Side-chain replacements in a nanobody against DNA damage-inducible protein I

The nanobody covered an exposed strand of its target, the helical surface beside it and several neighboring loop residues. The target was DNA damage-inducible protein I from Budviciaceae, possibly a single domain of it. All structures and effects on binding were computed, and none was tested by experiment.

Target sequence: MRVEITIDKRNQKQLPSDGLAVVENELQERLSKKYPGTGIRVRFSSATSISVTGGSKDQSAAVNKIVEQMFEESEEWMSN

Starting nanobody: QVQLVESGGGLVQPGGSLRLSCAASGSIDDIFAAGWYRQAPGEQRESVASMIGRSFALYADSVKGRFTISRDNAKNTVALQMNSLKPEDTAVYYCHANVYSDGVTEDYWGQGTQVTVSS

Computed backbone of the complex, before any changes:
């Protein structure tokens, strides 16, 4: 299973100094118990988007909820 | 199939306000990310505002403090409140949504709505 998050490159200033790595590490931590071995990639691109591939429908739905909750809780893990 | 339809564009004087709305219809289980992008003649499309999930918003520096993105998940709509408009905000505004449906996520774009800020 793979999870990719792209963030519009023009939003880089609104992220912490190592913003892509911070997002990647937090998602890895949240997925490590339930979905060990999931490939995670966070990149800048021309649009902000999330992609889950290589999982079942139920796995994809669960990962999508984890990502949504992660960003809803951004104050807990996304600080400079 | 998913369709995004923008509304709320138009002509407004500098200092004025507009509210853009984007309605998503079709086979939608969830919208993971949504946003507004704009393109002026002869320029590349640029991010204006985007939202990951329901509450995490990102803004271009040029609009921060003037524009506010919001979502209504019950109606599958994304809105952009644009205040203190400037001539530099003149562009075609496009809605973007990253939509989850039936195990797959895909990106969709609206047709665009013209915003013109002029005296």
């Amino acid at each position: 299973m793979r999870v990719e998050i792209t963030i519009d490159k023009r939003n880089q200033k609104q992220l912490p100094s190592d913003g892509l790595a911070v997002v990647e590490n937090e998602l890895q931590e949240r997925l490590s118990k339930k979905y060990p071995g999931t490939g995670i990639r966070v990149r800048f691109s021309s649009a902000t988007s999330i992609s889950v591939t290589g999982g079942s429908k139920d796995q994809s739905a669960a990962v999508n909820k984890i990502v949504e909750q992660m960003f809803e809780e951004s104050e807990e893990w996304m600080s400079n | 199939q998913v369709q995004l339809v923008e509304s709320g564009g138009g002509l407004v004087q500098p200092g004025g306000s507009l509210r853009l709305s984007c309605a998503a219809s079709g086979s939608i289980d969830d919208i993971f990310a949504a946003g507004w992008y704009r393109q002026a003649p002869g320029e590349q499309r640029e991010s204006v505002a985007s939202m990951i999930g329901r509450s995490f918003a990102l803004y271009a520096d040029s609009v921060k403090g003037r524009f506010t993105i919001s979502r209504d998940n019950a109606k599958n709509t994304v809105a952009l409140q644009m205040n203190s408009l400037k001539p530099e905000d003149t562009a075609v505004y496009y809605c973007h949504a990253n939509v989850y449906s039936d195990g797959v996520t895909e990106d969709y774009w609206g047709q665009g709505t013209q915003v013109t800020v002029s005296s």

Numbering runs sequentially along each chain rather than by an antibody scheme. At the start, the nanobody's framework lay against target D8, R10 and A47. Its CDR1 and CDR3 loops met the strand at target I50 and the helix running from K57, while CDR2 reached target Q14 and F71. Each variant was built on the working design, the best found up to that point, and compared with it.

1. With F56W and L58V in place in CDR2, the target was predicted to be engaged less well. F56 had rested on target F71, S74 and M78, and the larger tryptophan traded S74 for L15. Valine kept the leucine's contacts with target N11 and Q14. New hydrogen bonds to those residues from elsewhere in the nanobody evidently did not compensate. Neither replacement could be blamed individually, and the starting design was kept.

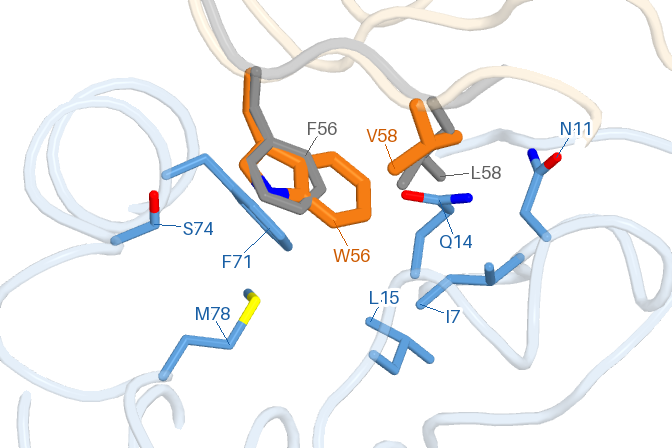
F56W and L58V are shown near target N11, Q14, L15, F71, S74 and M78, with old side chains gray, new ones orange and target residues blue. Throughout, dashed lines are the polar contacts of just the one model drawn; only those that persist from model to model count as bonds in the text.

2. According to the model, F32Y in CDR1 and A57P in CDR2 likely had little effect on binding. Tyrosine stayed against target I50 and N64 but lost E68, and its hydroxyl gained no hydrogen bond to the target. Proline, like alanine, only grazed target Q14. Neither was retained.

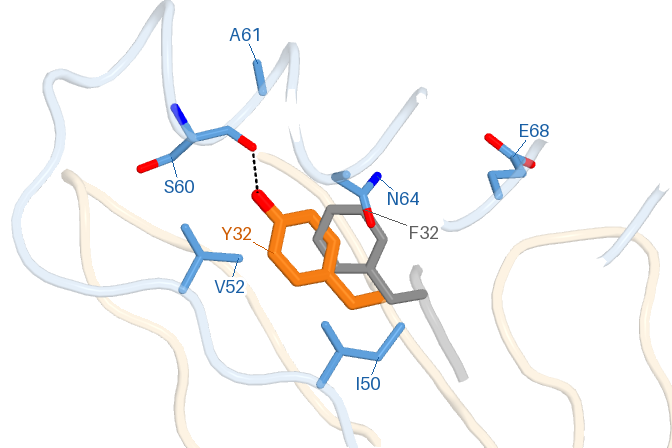
F32Y is shown with target I50, N64 and E68.

3. In the calculations, A33I in CDR1 and D102E in CDR3 appeared to boost binding. Alanine had scarcely reached target T48 and S49, whereas isoleucine packed against both and against I50. Glutamate gave up the aspartate's salt bridge to target K57. Better filling of the space along the strand was the more plausible explanation, although the replacements were not separated. Both entered the working design.

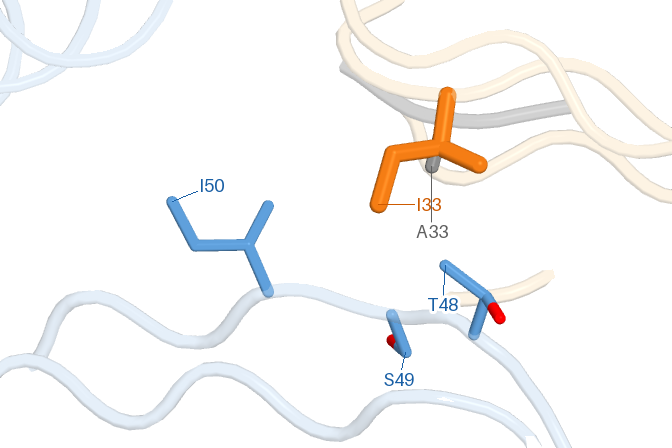
A33I is shown with target T48, S49 and I50.

4. With N98E in CDR3, predicted engagement was far poorer. Asparagine had hydrogen-bonded to target S49 and the backbone of I50; glutamate kept only the backbone bond. Nanobody F32 also lost target I50, and framework Y37 lost A47 and T48. The longer, charged side chain probably disturbed the seating of the whole strand, and N98 was kept.

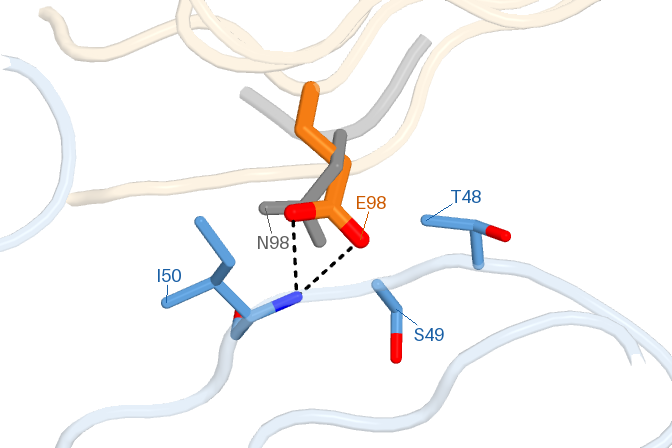
N98E is shown with target T48, S49 and I50.

5. From what the model indicated, F32L likely enhanced binding. In the working design, the phenylalanine had touched target I50 and N64. Leucine kept these and also reached E68, although nanobody Y100 lost a hydrogen bond to the backbone of target A61. The flexible hydrophobic side chain may have fitted better between strand and helix in this setting. L32 was carried forward.

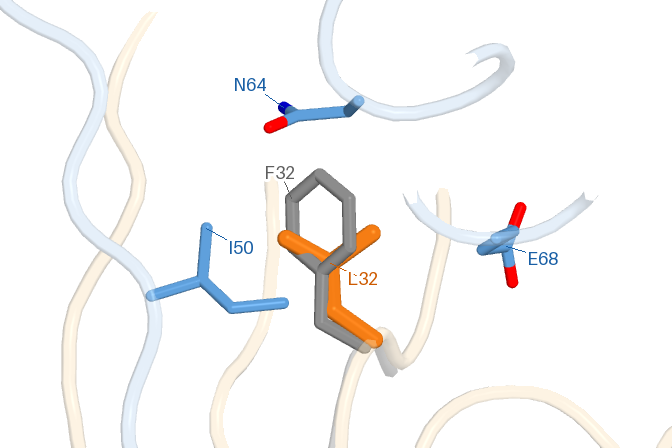
F32L is shown with target I50, N64 and E68.

6. By the computed comparison, I33L appeared to compromise binding. Leucine touched the same target residues, T48, S49 and I50, but hydrogen bonds were lost between nanobody N98 and target S49 and between the nanobody S55 backbone and target E72. The isomers differ in branching, so isoleucine's branch near the backbone probably suited this space better. I33 stayed.

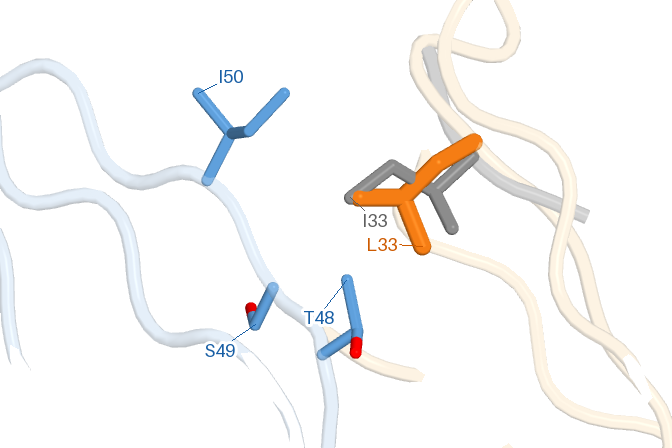
I33L is shown with target T48, S49 and I50.

7. With L32Y, I33E and the CDR3 replacement T105V, the target was expected to be engaged much less well. Tyrosine bonded to the backbone of target A61 but left I50. Glutamate retained only target T48, and valine could not reproduce the threonine's hydrogen bond to target N64. Nanobody N98 also lost its bond to target S49. A charge in place of hydrophobic strand packing was a likely cost, though not an isolated one. The variant was discarded.

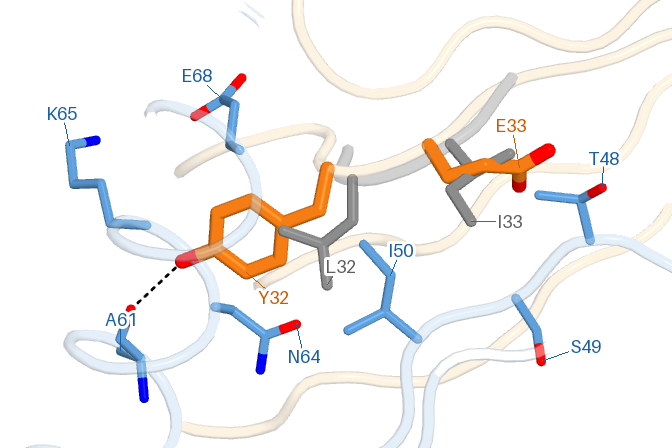
L32Y and I33E are shown with target T48, S49, I50, A61, N64 and E68.

8. The model suggested that E102D and T105S left binding essentially unchanged. Aspartate restored the salt bridge to target K57, while serine lost the hydrogen bond to target N64 and made only marginal contact. The effects may have canceled, or both may have been small. The working design stood.

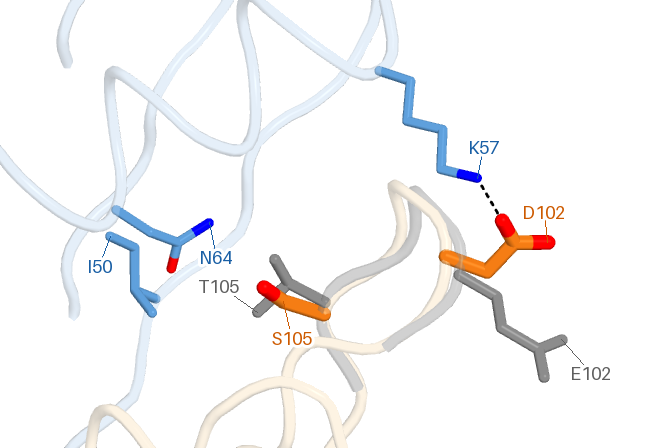
T105S and E102D are shown with target I50, K57 and N64.

9. In the calculations, N98D and Y100L in CDR3 appeared neutral. Aspartate, nearly the same size as asparagine, preserved the bonds to target S49 and the I50 backbone, although nanobody D107 lost its own bond to S49. Leucine touched only target A61, where tyrosine had also covered S60 and N64 and bonded to the K57 backbone. Small packing gains elsewhere may have offset this. Neither replacement was adopted.

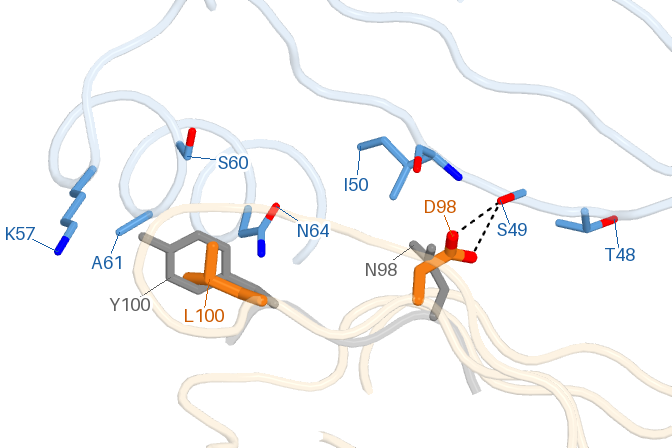
N98D and Y100L are shown with target S49, I50, K57, S60, A61 and N64.

10. With L32F, Y100F and T105N in place, predicted engagement improved. F32 kept the leucine's contacts and added target V67. F100 covered target S60, A61 and N64 without the tyrosine's bond to K57. N105 preserved the hydrogen bond to target N64 and also packed against I50, while framework W109 gained target A47. Since leucine had earlier been favored at position 32, the preference there may have depended on its neighbors, or the other replacements supplied the gain. All three were carried forward.

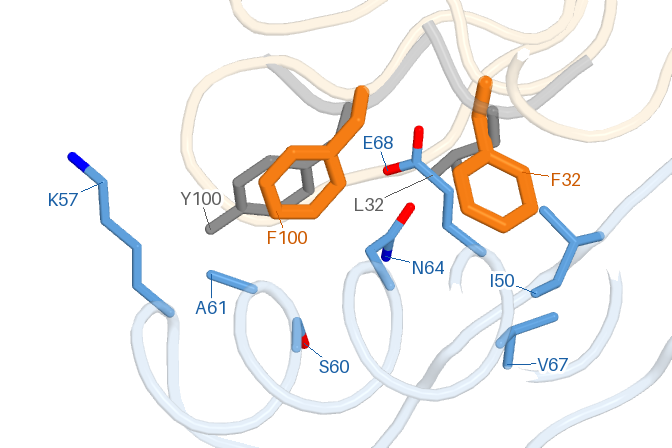
Y100F and L32F are shown with target I50, S60, A61, N64, V67 and E68.

11. According to the model, F100L likely made no real difference to binding. Leucine lost target S60 but still lay against A61 and N64. A medium-sized hydrophobic side chain thus seemed sufficient on this part of the helix. F100 remained in the working design.

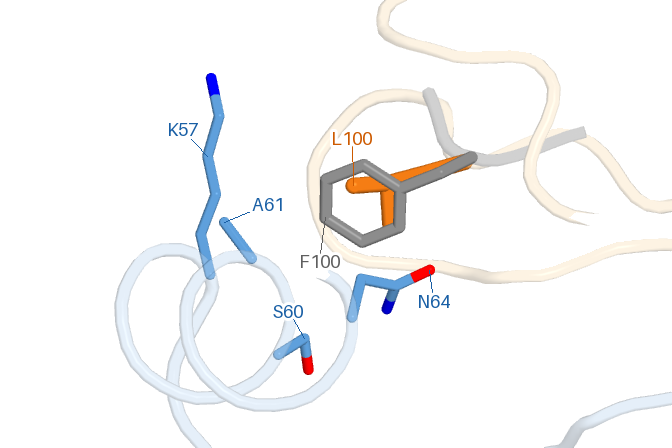
F100L is shown with target S60, A61 and N64.

12. By the computed comparison, L58F, F100L and E102D together appeared neutral. F58 extended the contacts with target N11 and Q14 to I7 and L15. L100 again lost target S60, and D102 again formed a salt bridge with target K57. The added contacts brought no evident net benefit, and the variant was set aside.

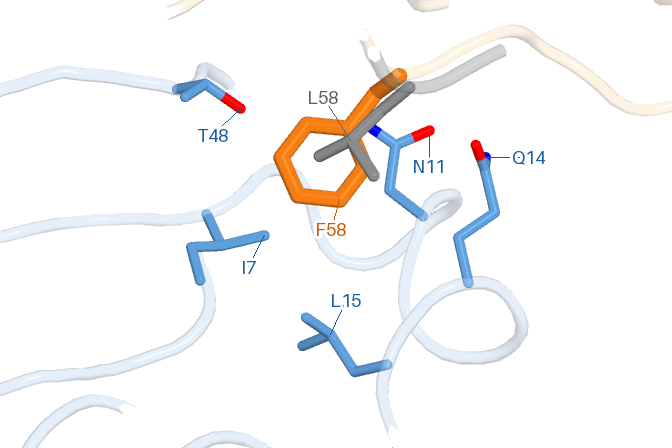
L58F is shown with target I7, N11, Q14 and L15.

13. With I52H and F56M in CDR2, together with F100T, the target was predicted to be engaged far less well. Histidine still met target T48 and F71, and methionine still met F71, S74 and M78. Threonine, however, hardly reached target N64 and left S60 and A61. Either that lost cover or a more polar neighbor for target F71 could have been costly, as could the loss of the aromatic ring at 56. None was retained.

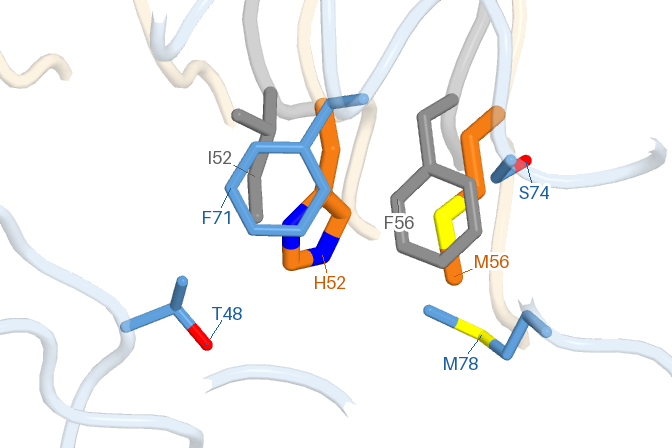
F56M and I52H are shown with target T48, F71, S74 and M78.

14. From what the model indicated, I52Y likely diminished binding greatly. Tyrosine kept the packing on target T48 and F71 and added hydrogen bonds to T48 and the T6 backbone. However, nanobody F32 shifted from target N64 to F71, and W109 lost target A47. The bulky ring probably displaced neighboring parts of the interface at a cost the new bonds could not repay. I52 was kept.

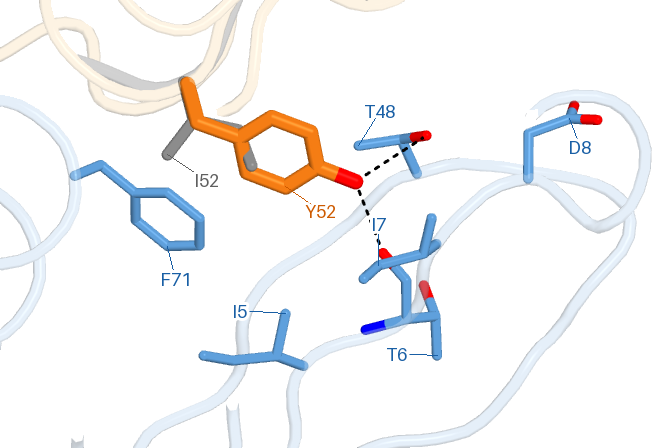
I52Y is shown with target T6, T48 and F71.

15. In the calculations, Y59T in CDR2, with N98D and N105G, appeared to compromise binding severely. T59 preserved the backbone hydrogen bond to target Q14, and D98 kept its bonds to the strand. Glycine abandoned target I50 and N64, while nanobody D107 and W109 lost target S49 and A47. Removing the side chain that spanned strand and helix was a plausible cause, but was not tested alone. The working design was unchanged.

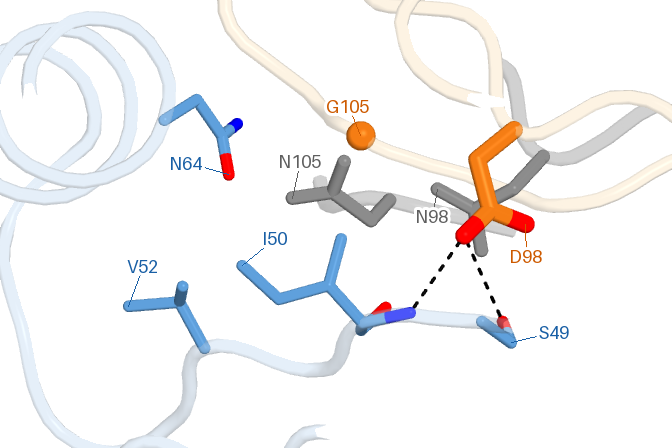
N98D and N105G are shown with target S49, I50 and N64.

16. With S50N in CDR2, N98D and F100L in place, expected engagement fell sharply. Nanobody N50 only brushed target N11 and T48, much as serine had brushed T48. D98 lost the hydrogen bond to target S49, as did D107, and L100 left target S60. Because F100L alone had been neutral, suspicion fell on the other replacements or the combination, although aspartate at 98 had been tolerated in variant 9. The variant was dropped.

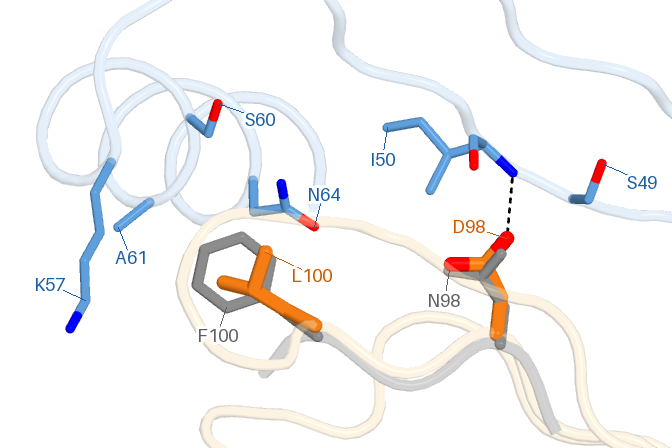
F100L and N98D are shown with target S49, I50, S60, A61 and N64.

17. The model suggested that I33F, with S55M in CDR2, likely weakened binding substantially. Phenylalanine retained target T48 but lost S49 and I50, while methionine, like serine, made little contact with target E72. The salt bridge between nanobody R54 and target E68 also disappeared. The ring probably fitted poorly where isoleucine had sat, though S55M could have contributed. Neither was kept.

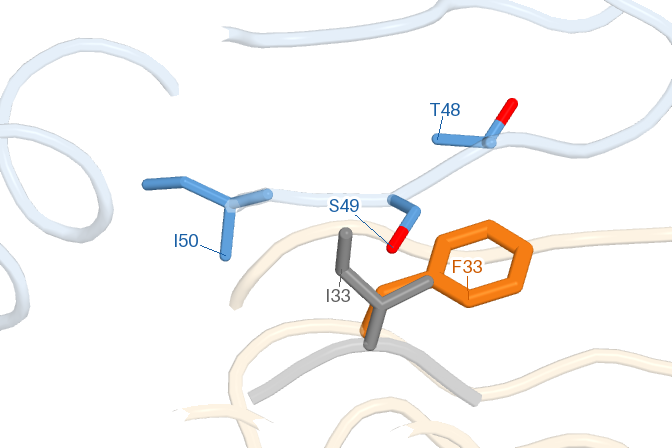
I33F is shown with target T48, S49 and I50.

18. By the computed comparison, R54K in CDR2 and E102D appeared neutral. Position 54 exchanged its salt bridge to target E68 for a backbone hydrogen bond to E72, and D102 paired with target K57. This reshuffling of polar contacts gave no apparent advantage, and the working design stood.

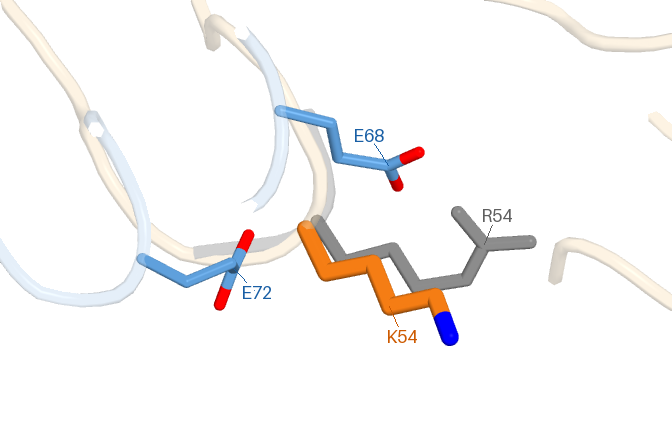
R54K is shown with target E68 and E72.

19. With R54S and E102G in place, the target was predicted to be engaged about as well as before. Serine gave up the salt bridge to target E68 but bonded to E72 through both its side chain and its backbone. Glycine, like glutamate, scarcely met target K57. Neither charge seemed essential, and neither replacement was adopted.

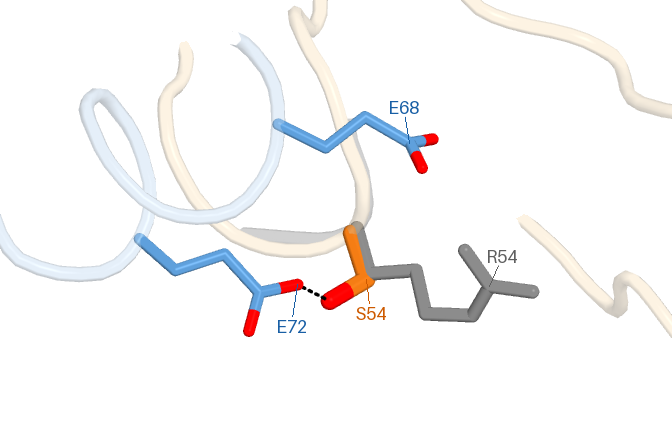
R54S is shown with target E68 and E72.

The best design overall was variant 10. It differed from the start by A33I, Y100F, D102E and T105N, with position 32 returned to phenylalanine. Its predicted binding was far better than that of the starting nanobody, and its interface was modeled with confidence.

Final nanobody: QVQLVESGGGLVQPGGSLRLSCAASGSIDDIFIAGWYRQAPGEQRESVASMIGRSFALYADSVKGRFTISRDNAKNTVALQMNSLKPEDTAVYYCHANVFSEGVNEDYWGQGTQVTVSS

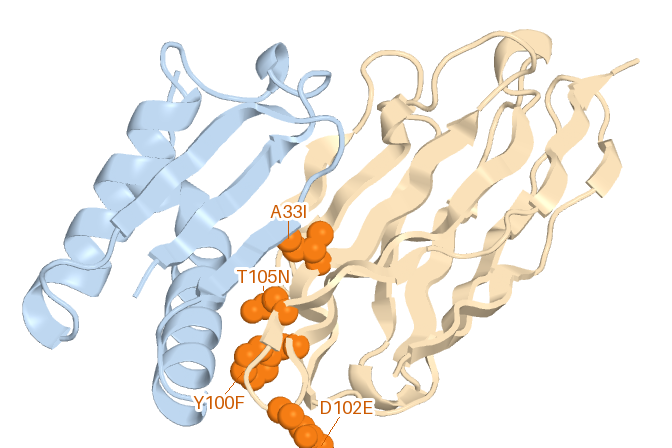
The whole final complex is shown with the target pale blue, the nanobody pale orange and the side chains that differ from the start as orange spheres.

The predictions favored a close fit along target T48, S49 and I50. This was best supplied by isoleucine at nanobody position 33 and a short hydrogen-bonding side chain at 98, where asparagine was the safer choice over aspartate. Toward the helix, they favored leucine or phenylalanine at 32 and 100, and the best design spanned target I50 and N64 with asparagine at 105. Around target F71, compact hydrophobic I52 and aromatic F56 were not bettered, although 56 was never varied alone. Salt bridges to target K57 and E68 seemed optional.

The clearest replacements to avoid, each predicted to weaken binding by itself, were leucine at 33, glutamate at 98 and tyrosine at 52. Charged or aromatic residues at 33, threonine at 100 and glycine at 105 were suspect on the weaker evidence of combined changes. Overall, the predictions favored side chains sized to preserve the packing and hydrogen bonds along the strand over those that merely added contacts.